Nanobody mutations against a carboxypeptidase-like regulatory domain protein

The target is a carboxypeptidase-like regulatory domain-containing protein from Bacteroidota, possibly a single domain of it. The site spans several strands and their neighbouring loops.

Target sequence: MKNCLFLLIFSLINGVSFNSFSQNNFLQFTGKITEGIKGIAGVQIIVKGEKMKRPKKVFSFGDGTFNLQLQLNDDYLISYVKKKYHKKMVEISTKVEGKLQDEDFEPYKFNIALVKISDTLNYNPEKPVAKIRYCTKEEMFDYDKEYKNIIN

Starting nanobody: QVQLQESGGGVVGPGGSLRLACAFSGRIDRILEIAWFRQTPGEERDFVAAIRLSTGKTSYGDFVEGRFTITRDNAKNTVNLQMNFLKPEDTADYYCAALVSSGGFMYVDYWGQGTQVTVSS

All structures and binding outcomes here are computational predictions, not measurements. Numbering runs sequentially along each chain, without an antibody scheme, and residues belong to the nanobody unless assigned to the target. Each candidate is made from and compared with the reference, the design with the best computed binding so far, initially the starting nanobody.

1. What does Leu99 to Ala in CDR3 do?

Result: It is expected to reduce affinity sharply. Leu99 rests against target Phe61, and with alanine no reliable binding arrangement emerges. A methyl group is probably too short to cover the ring.

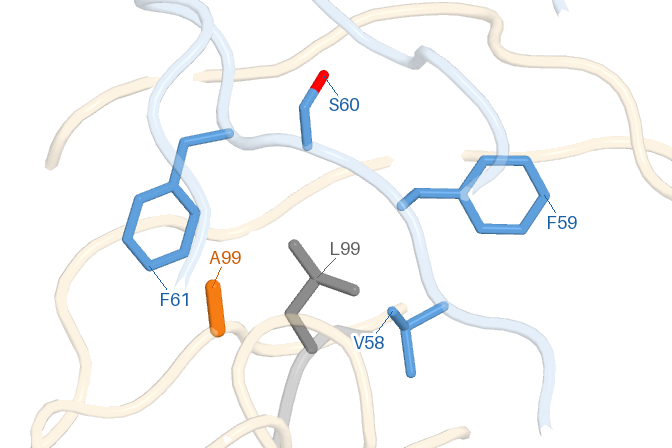
Leu99 to Ala near target Phe59 and Phe61, with the old side chain gray, the new one orange and target residues blue. In every panel, a dashed line is a polar contact in that particular model; the description keeps to bonds found in a majority of the models.

2. How do Glu33 to Gln in CDR1 and Phe105 to Pro in CDR3 fare?

Result: The pair is predicted to be very damaging. Glu33 touches target Phe61 and hydrogen bonds to the backbone of target Gly62, while Phe105 lies against target Gln28 and Asn67. The candidate cannot be placed with confidence; either the lost charge or proline's constrained backbone could be responsible.

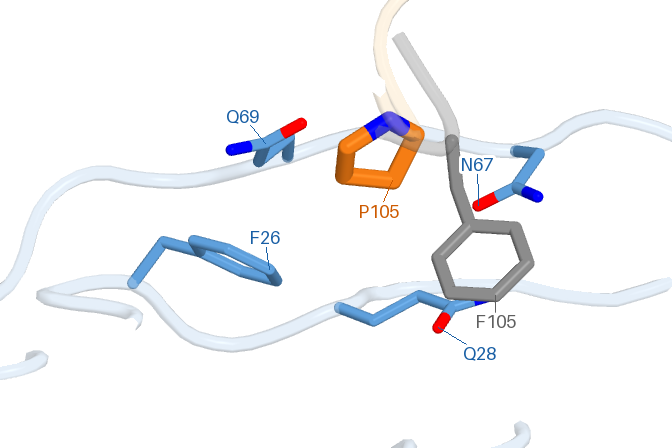
Phe105 to Pro, overlaid on the reference pose, near target Gln28 and Asn67.

3. What about Phe105 to Trp alone?

Result: Computed binding goes down. The larger ring leaves target Gln28 and Asn67 for target Met52 and Lys56, and binder Met106 loses its contact with that lysine. Tryptophan seems to displace useful packing.

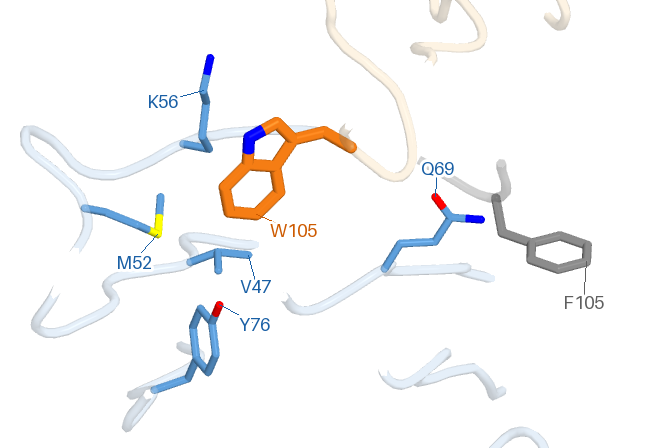
Phe105 to Trp near target Met52 and Lys56, with the old binder overlaid on the new pose.

4. What follows from Ser59 to Val in CDR2?

Result: It is predicted to destabilize the complex severely. Ser59 sits against target Gly62 and hydrogen bonds to its backbone. Valine is bulkier and has no hydroxyl, which may explain why no dependable pose is found.

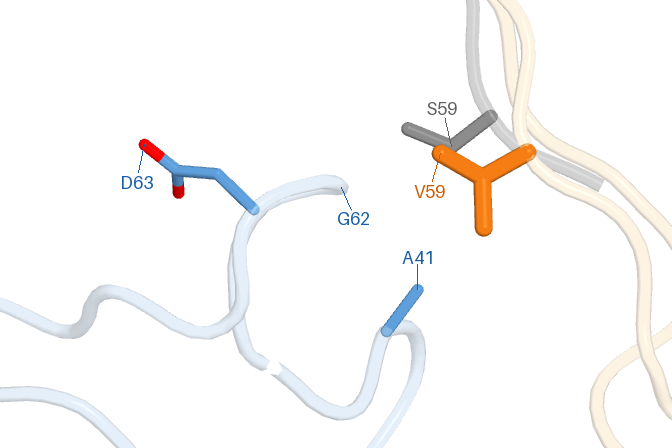
Ser59 to Val beside target Ala41, Gly62 and Asp63.

5. Does Tyr107 to Phe in CDR3 make a difference?

Result: It is expected to hurt badly. Tyr107 contacts target Val58, Phe61 and Asn67 and hydrogen bonds to the backbone of target Phe59. Removing just the hydroxyl leaves the placement uncertain, suggesting that this bond anchors the starting pose.

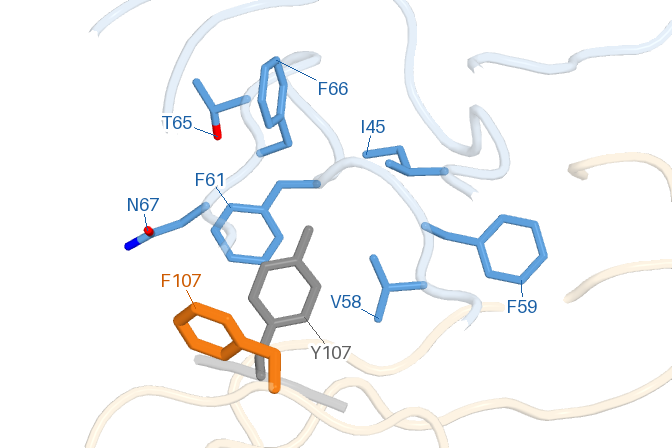
Tyr107 to Phe among target Val58, Phe59, Phe61 and Asn67.

6. What happens with Glu33 to Thr plus Tyr107 to Leu?

Result: Computed binding drops steeply, with no convincing pose. Both original side chains hydrogen bond to the target backbone. Threonine may be too short to do so and leucine's side chain cannot, but their effects are not separated here.

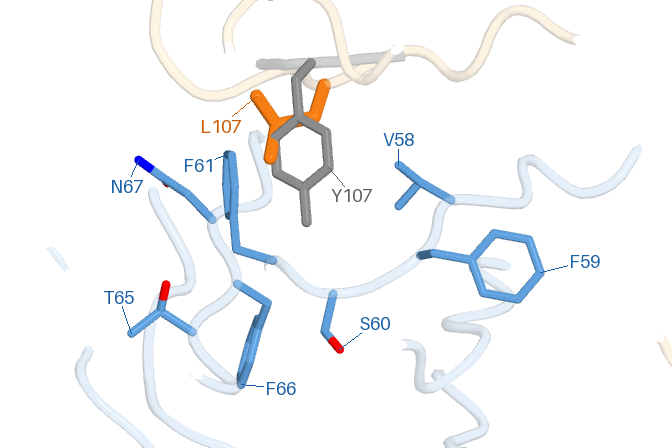
Tyr107 to Leu, overlaid on the reference pose, near target Val58, Phe59 and Phe61.

7. How do Val108 to Tyr and Asp109 to Ala in CDR3 compare with the reference?

Result: Together they are expected to enhance affinity, and both enter the reference. Val108 only grazes target Val58, whereas Tyr108 lies against target Phe59 and Phe61; Ala109 gives up the aspartate's contact with target Val58. Aromatic packing is a plausible gain, though neither mutation is isolated and the nanobody also shifts. Glu44 and Asp62 form salt bridges with target Lys57 and Lys116, respectively, while Leu32 and Glu33 come away from target Phe61.

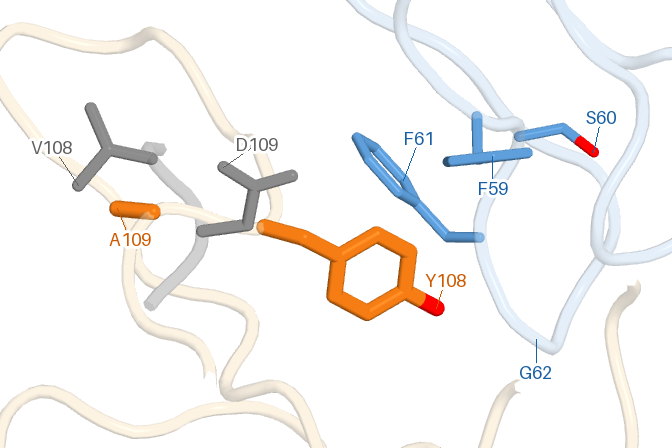
Val108 to Tyr and Asp109 to Ala near target Phe59 and Phe61, with the old binder overlaid on the new pose.

8. What is the effect of Arg52 to Lys in CDR2 with Leu99 to Ile?

Result: The combination is predicted to be highly damaging. In the current reference, Arg52 forms a salt bridge with target Asp63. Lysine keeps the charge but finds no lasting partner, perhaps for lack of reach, while Ile99 still meets target Phe61. The pose moves, and the bridges to target Lys57 and Lys116 break.

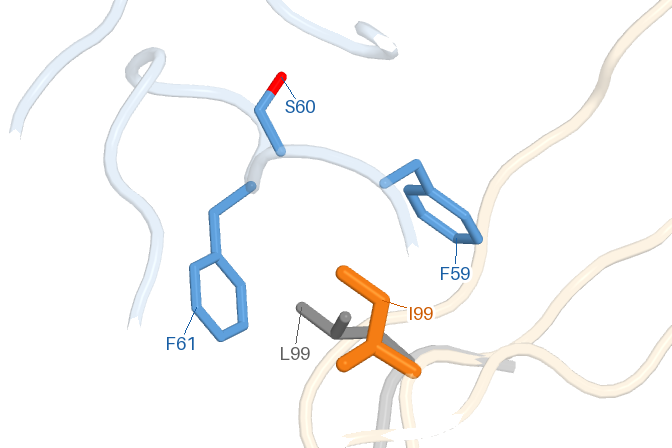
Leu99 to Ile near target Phe59 and Phe61, with the old binder overlaid on the new pose.

9. How does Leu99 to Val fare?

Result: It is predicted to be tolerated, with little net change, and the reference keeps leucine. Valine still reaches target Phe61, so it apparently offers enough hydrophobic bulk. New contacts with target Phe59 and Ser60 may offset the loss of Gly104's backbone hydrogen bonds.

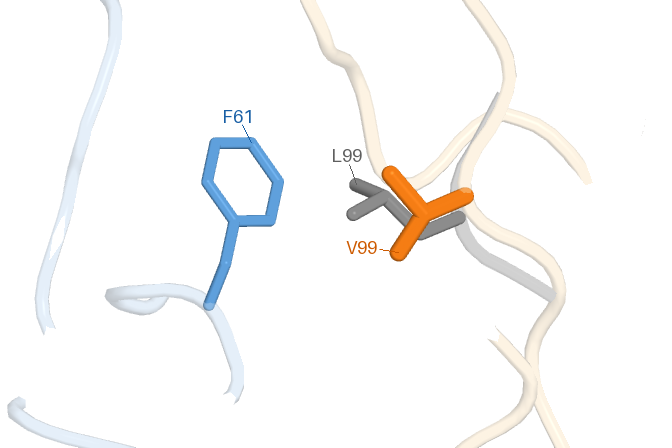
Leu99 to Val beside target Phe61.

10. What if Arg52 to Ile accompanies Leu99 to Val?

Result: This candidate is expected to reduce affinity greatly. Val99 stays on target Phe61, but uncharged Ile52 cannot form the salt bridge with target Asp63, and Tyr108 leaves target Phe61. Since the valine alone is about neutral, position 52 is the likely cause.

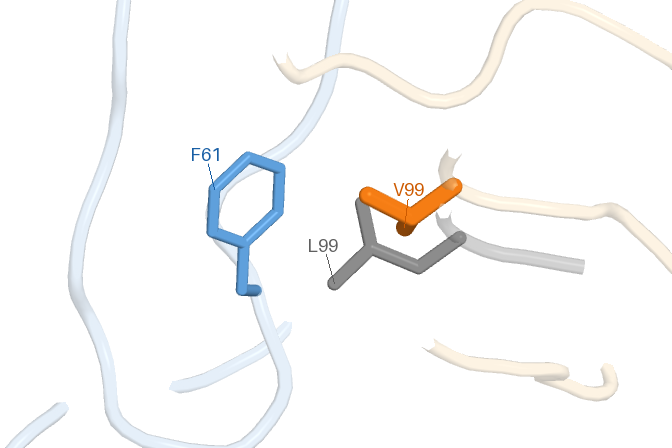
Leu99 to Val in the double mutant, beside target Phe61.

11. What does Gly104 to Trp in CDR3 do?

Result: It is expected to hurt. The glycine backbone hydrogen bonds to target Gln28 and Asn67. Tryptophan adds packing against target Phe26 and Gln28 but keeps only the asparagine bond, and Phe105 loses target Leu68. The added bulk may spoil the loop's fit.

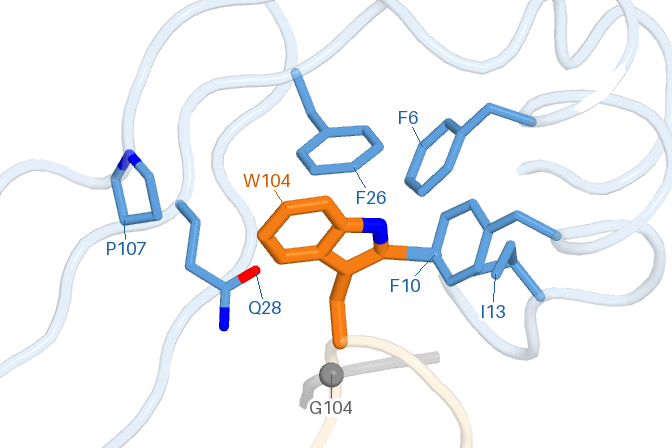
Gly104 to Trp near target Phe26 and Gln28.

12. What comes of Arg52 to Val alone?

Result: Computed binding falls sharply. The salt bridge to target Asp63 disappears, and valine makes no stable contact in its place. Glu44 also loses target Lys57 and Tyr108 loses target Phe61, so arginine seems to support the wider arrangement.

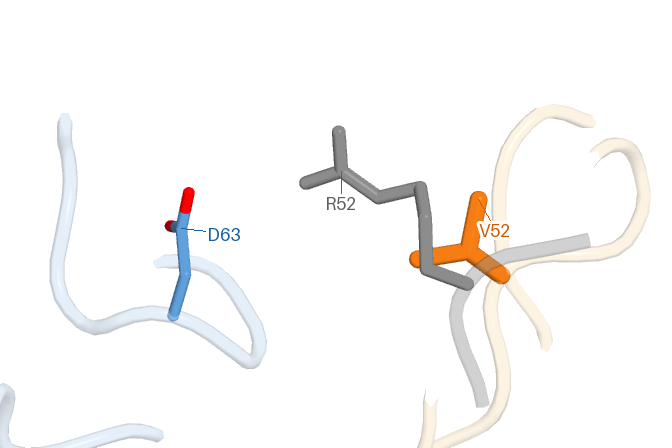
Arg52 to Val near target Asp63.

13. How do Ser101 to Trp and Phe105 to Asp, both in CDR3, perform?

Result: The pair is predicted to be advantageous and is carried forward. Ser101 has no regular partner, whereas Trp101 reaches target Asn67. Phe105 lies against target Asn67, Leu68 and Gln69; Asp105 keeps the leucine contact, hydrogen bonds to the glutamine's backbone and forms a salt bridge with target Lys56. A carboxylate plausibly suits these polar partners, though either mutation could supply the gain. The bridges to target Lys57 and Lys116 are lost, and Asp62 approaches the like-charged target Glu35.

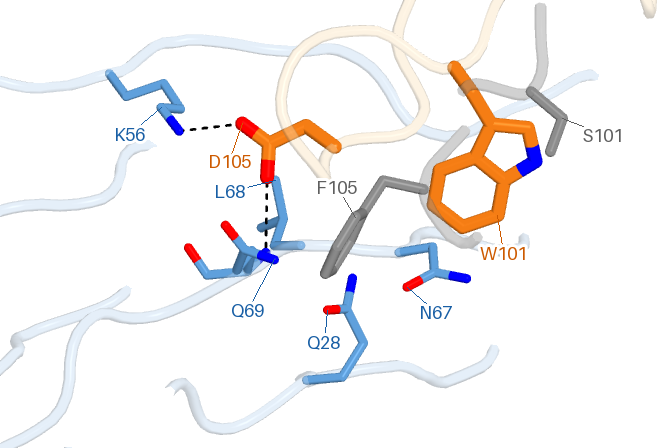
Ser101 to Trp and Phe105 to Asp with target Lys56, Asn67, Leu68 and Gln69.

14. What happens with Ala50 to Val in CDR2 and Gly103 to Tyr in CDR3?

Result: They are predicted to destabilize the complex greatly. Ala50 only brushes target Gly62, as Gly103 does target Gln69, and the candidate has no trustworthy pose. Such light contacts explain little, though crowding or an altered loop shape is possible.

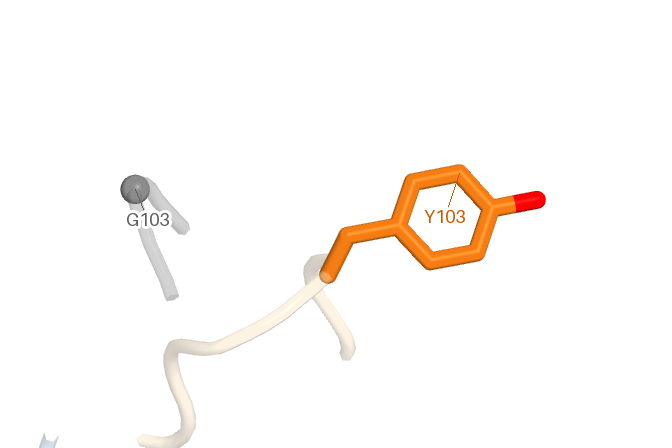
Gly103 to Tyr, overlaid on the reference pose, with no target residue close enough to draw.

15. And Ala50 to Asn by itself?

Result: Computed binding goes far down, and no clear docking position emerges. Asparagine is larger and more polar than alanine, and the space near target Gly62 may accept only a small side chain.

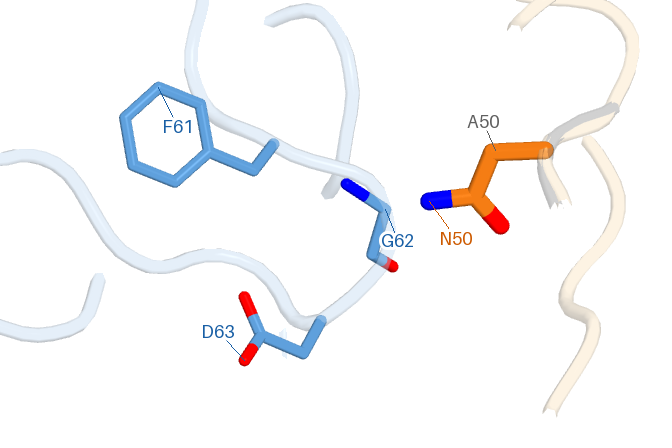
Ala50 to Asn, overlaid on the reference pose, near target Phe61, Gly62 and Asp63.

16. What is the effect of Met106 to Leu in CDR3?

Result: It is predicted to stabilize the complex and joins the reference. Like methionine, leucine touches target Phe61 and shares a backbone hydrogen bond with target Asn67. It also packs against that asparagine, while Asp105 settles against target Lys56. The branched side chain probably fits this surface more snugly.

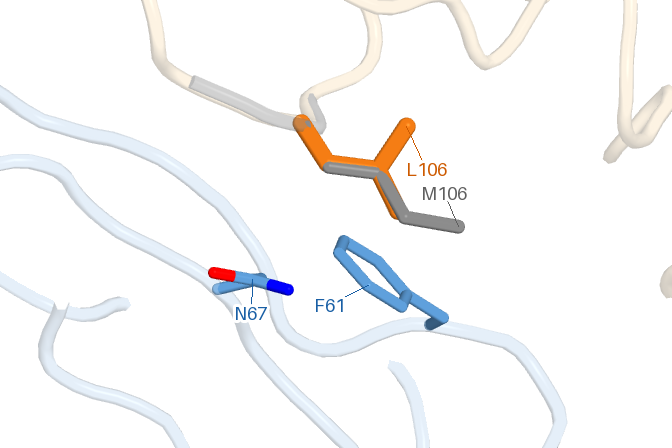
Met106 to Leu beside target Phe61 and Asn67.

17. How do Glu33 to Ala and Gly104 to Ser fare together?

Result: They are expected to reduce affinity strongly, and the pose becomes uncertain. Alanine cannot reproduce Glu33's hydrogen bond to the backbone of target Gly62. Serine may restrict the loop where Gly104's backbone bonds to target Gln28. Either change could account for the loss.

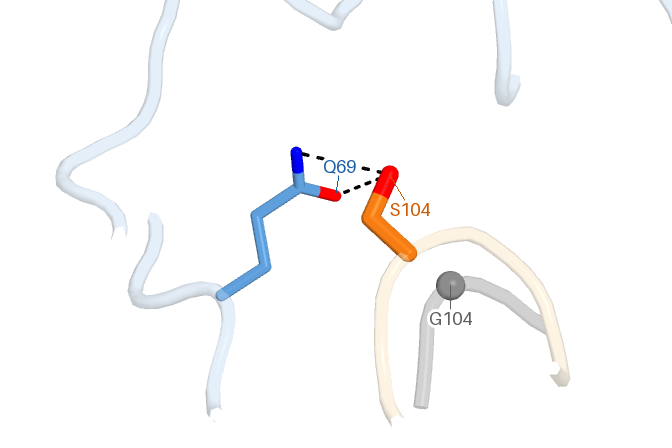
Gly104 to Ser near target Gln69.

18. What does Leu99 to Gln do?

Result: It is predicted to be severely damaging. Glutamine still touches target Phe61, but Trp101 loses target Asn67. The contacts alone hardly explain so large a drop; burying a polar amide against the ring may be costly.

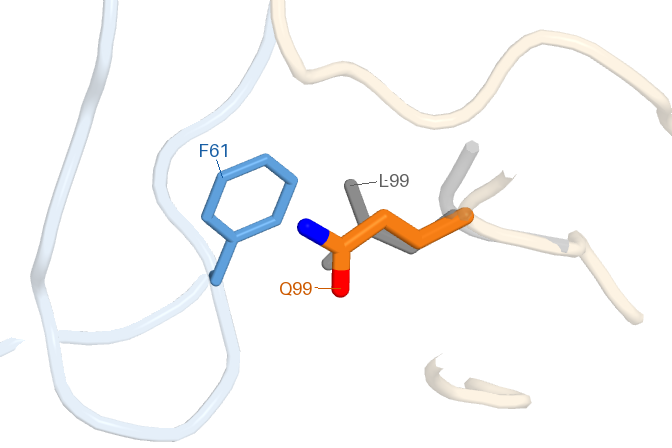
Leu99 to Gln beside target Phe61.

The best design overall is candidate 16, with computed binding far above that of the starting nanobody. It carries Ser101 to Trp, Phe105 to Asp, Met106 to Leu, Val108 to Tyr and Asp109 to Ala, and its interface is modelled with confidence.

Final nanobody: QVQLQESGGGVVGPGGSLRLACAFSGRIDRILEIAWFRQTPGEERDFVAAIRLSTGKTSYGDFVEGRFTITRDNAKNTVNLQMNFLKPEDTADYYCAALVWSGGDLYYAYWGQGTQVTVSS

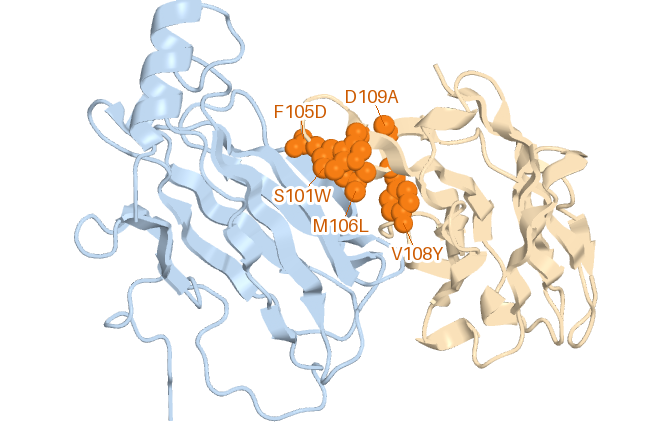
The final complex, with the target pale blue, the nanobody pale orange and side chains that differ from the start as orange spheres.

Against this target, the predictions favor hydrophobic cover for its Phe59 and Phe61. Framework Phe37 and Trp111 meet the first ring, Leu99 and Leu106 the second, and Tyr108 spans both. Position 99 suits a medium-sized nonpolar residue, leucine or valine.

Around this core, they favor specific polar partners: Glu33 and Ser59 for the backbone of target Gly62, the Gly104 backbone for target Gln28, and Asp105, tested only alongside Trp101, for target Lys56. Framework Glu43 and Asp46 pair with target Lys83 and Lys82, although no candidate tests them. Arg52 and Tyr107 are preferred over every replacement tried, even though their earlier polar contacts are not evident in the final model.

The predictions argue against alanine or glutamine at 99, valine at 59, tryptophan at 104 or 105, and larger residues at 50. Even a change as small as removing a hydroxyl can carry a large computed cost when that group bonds to the target's backbone.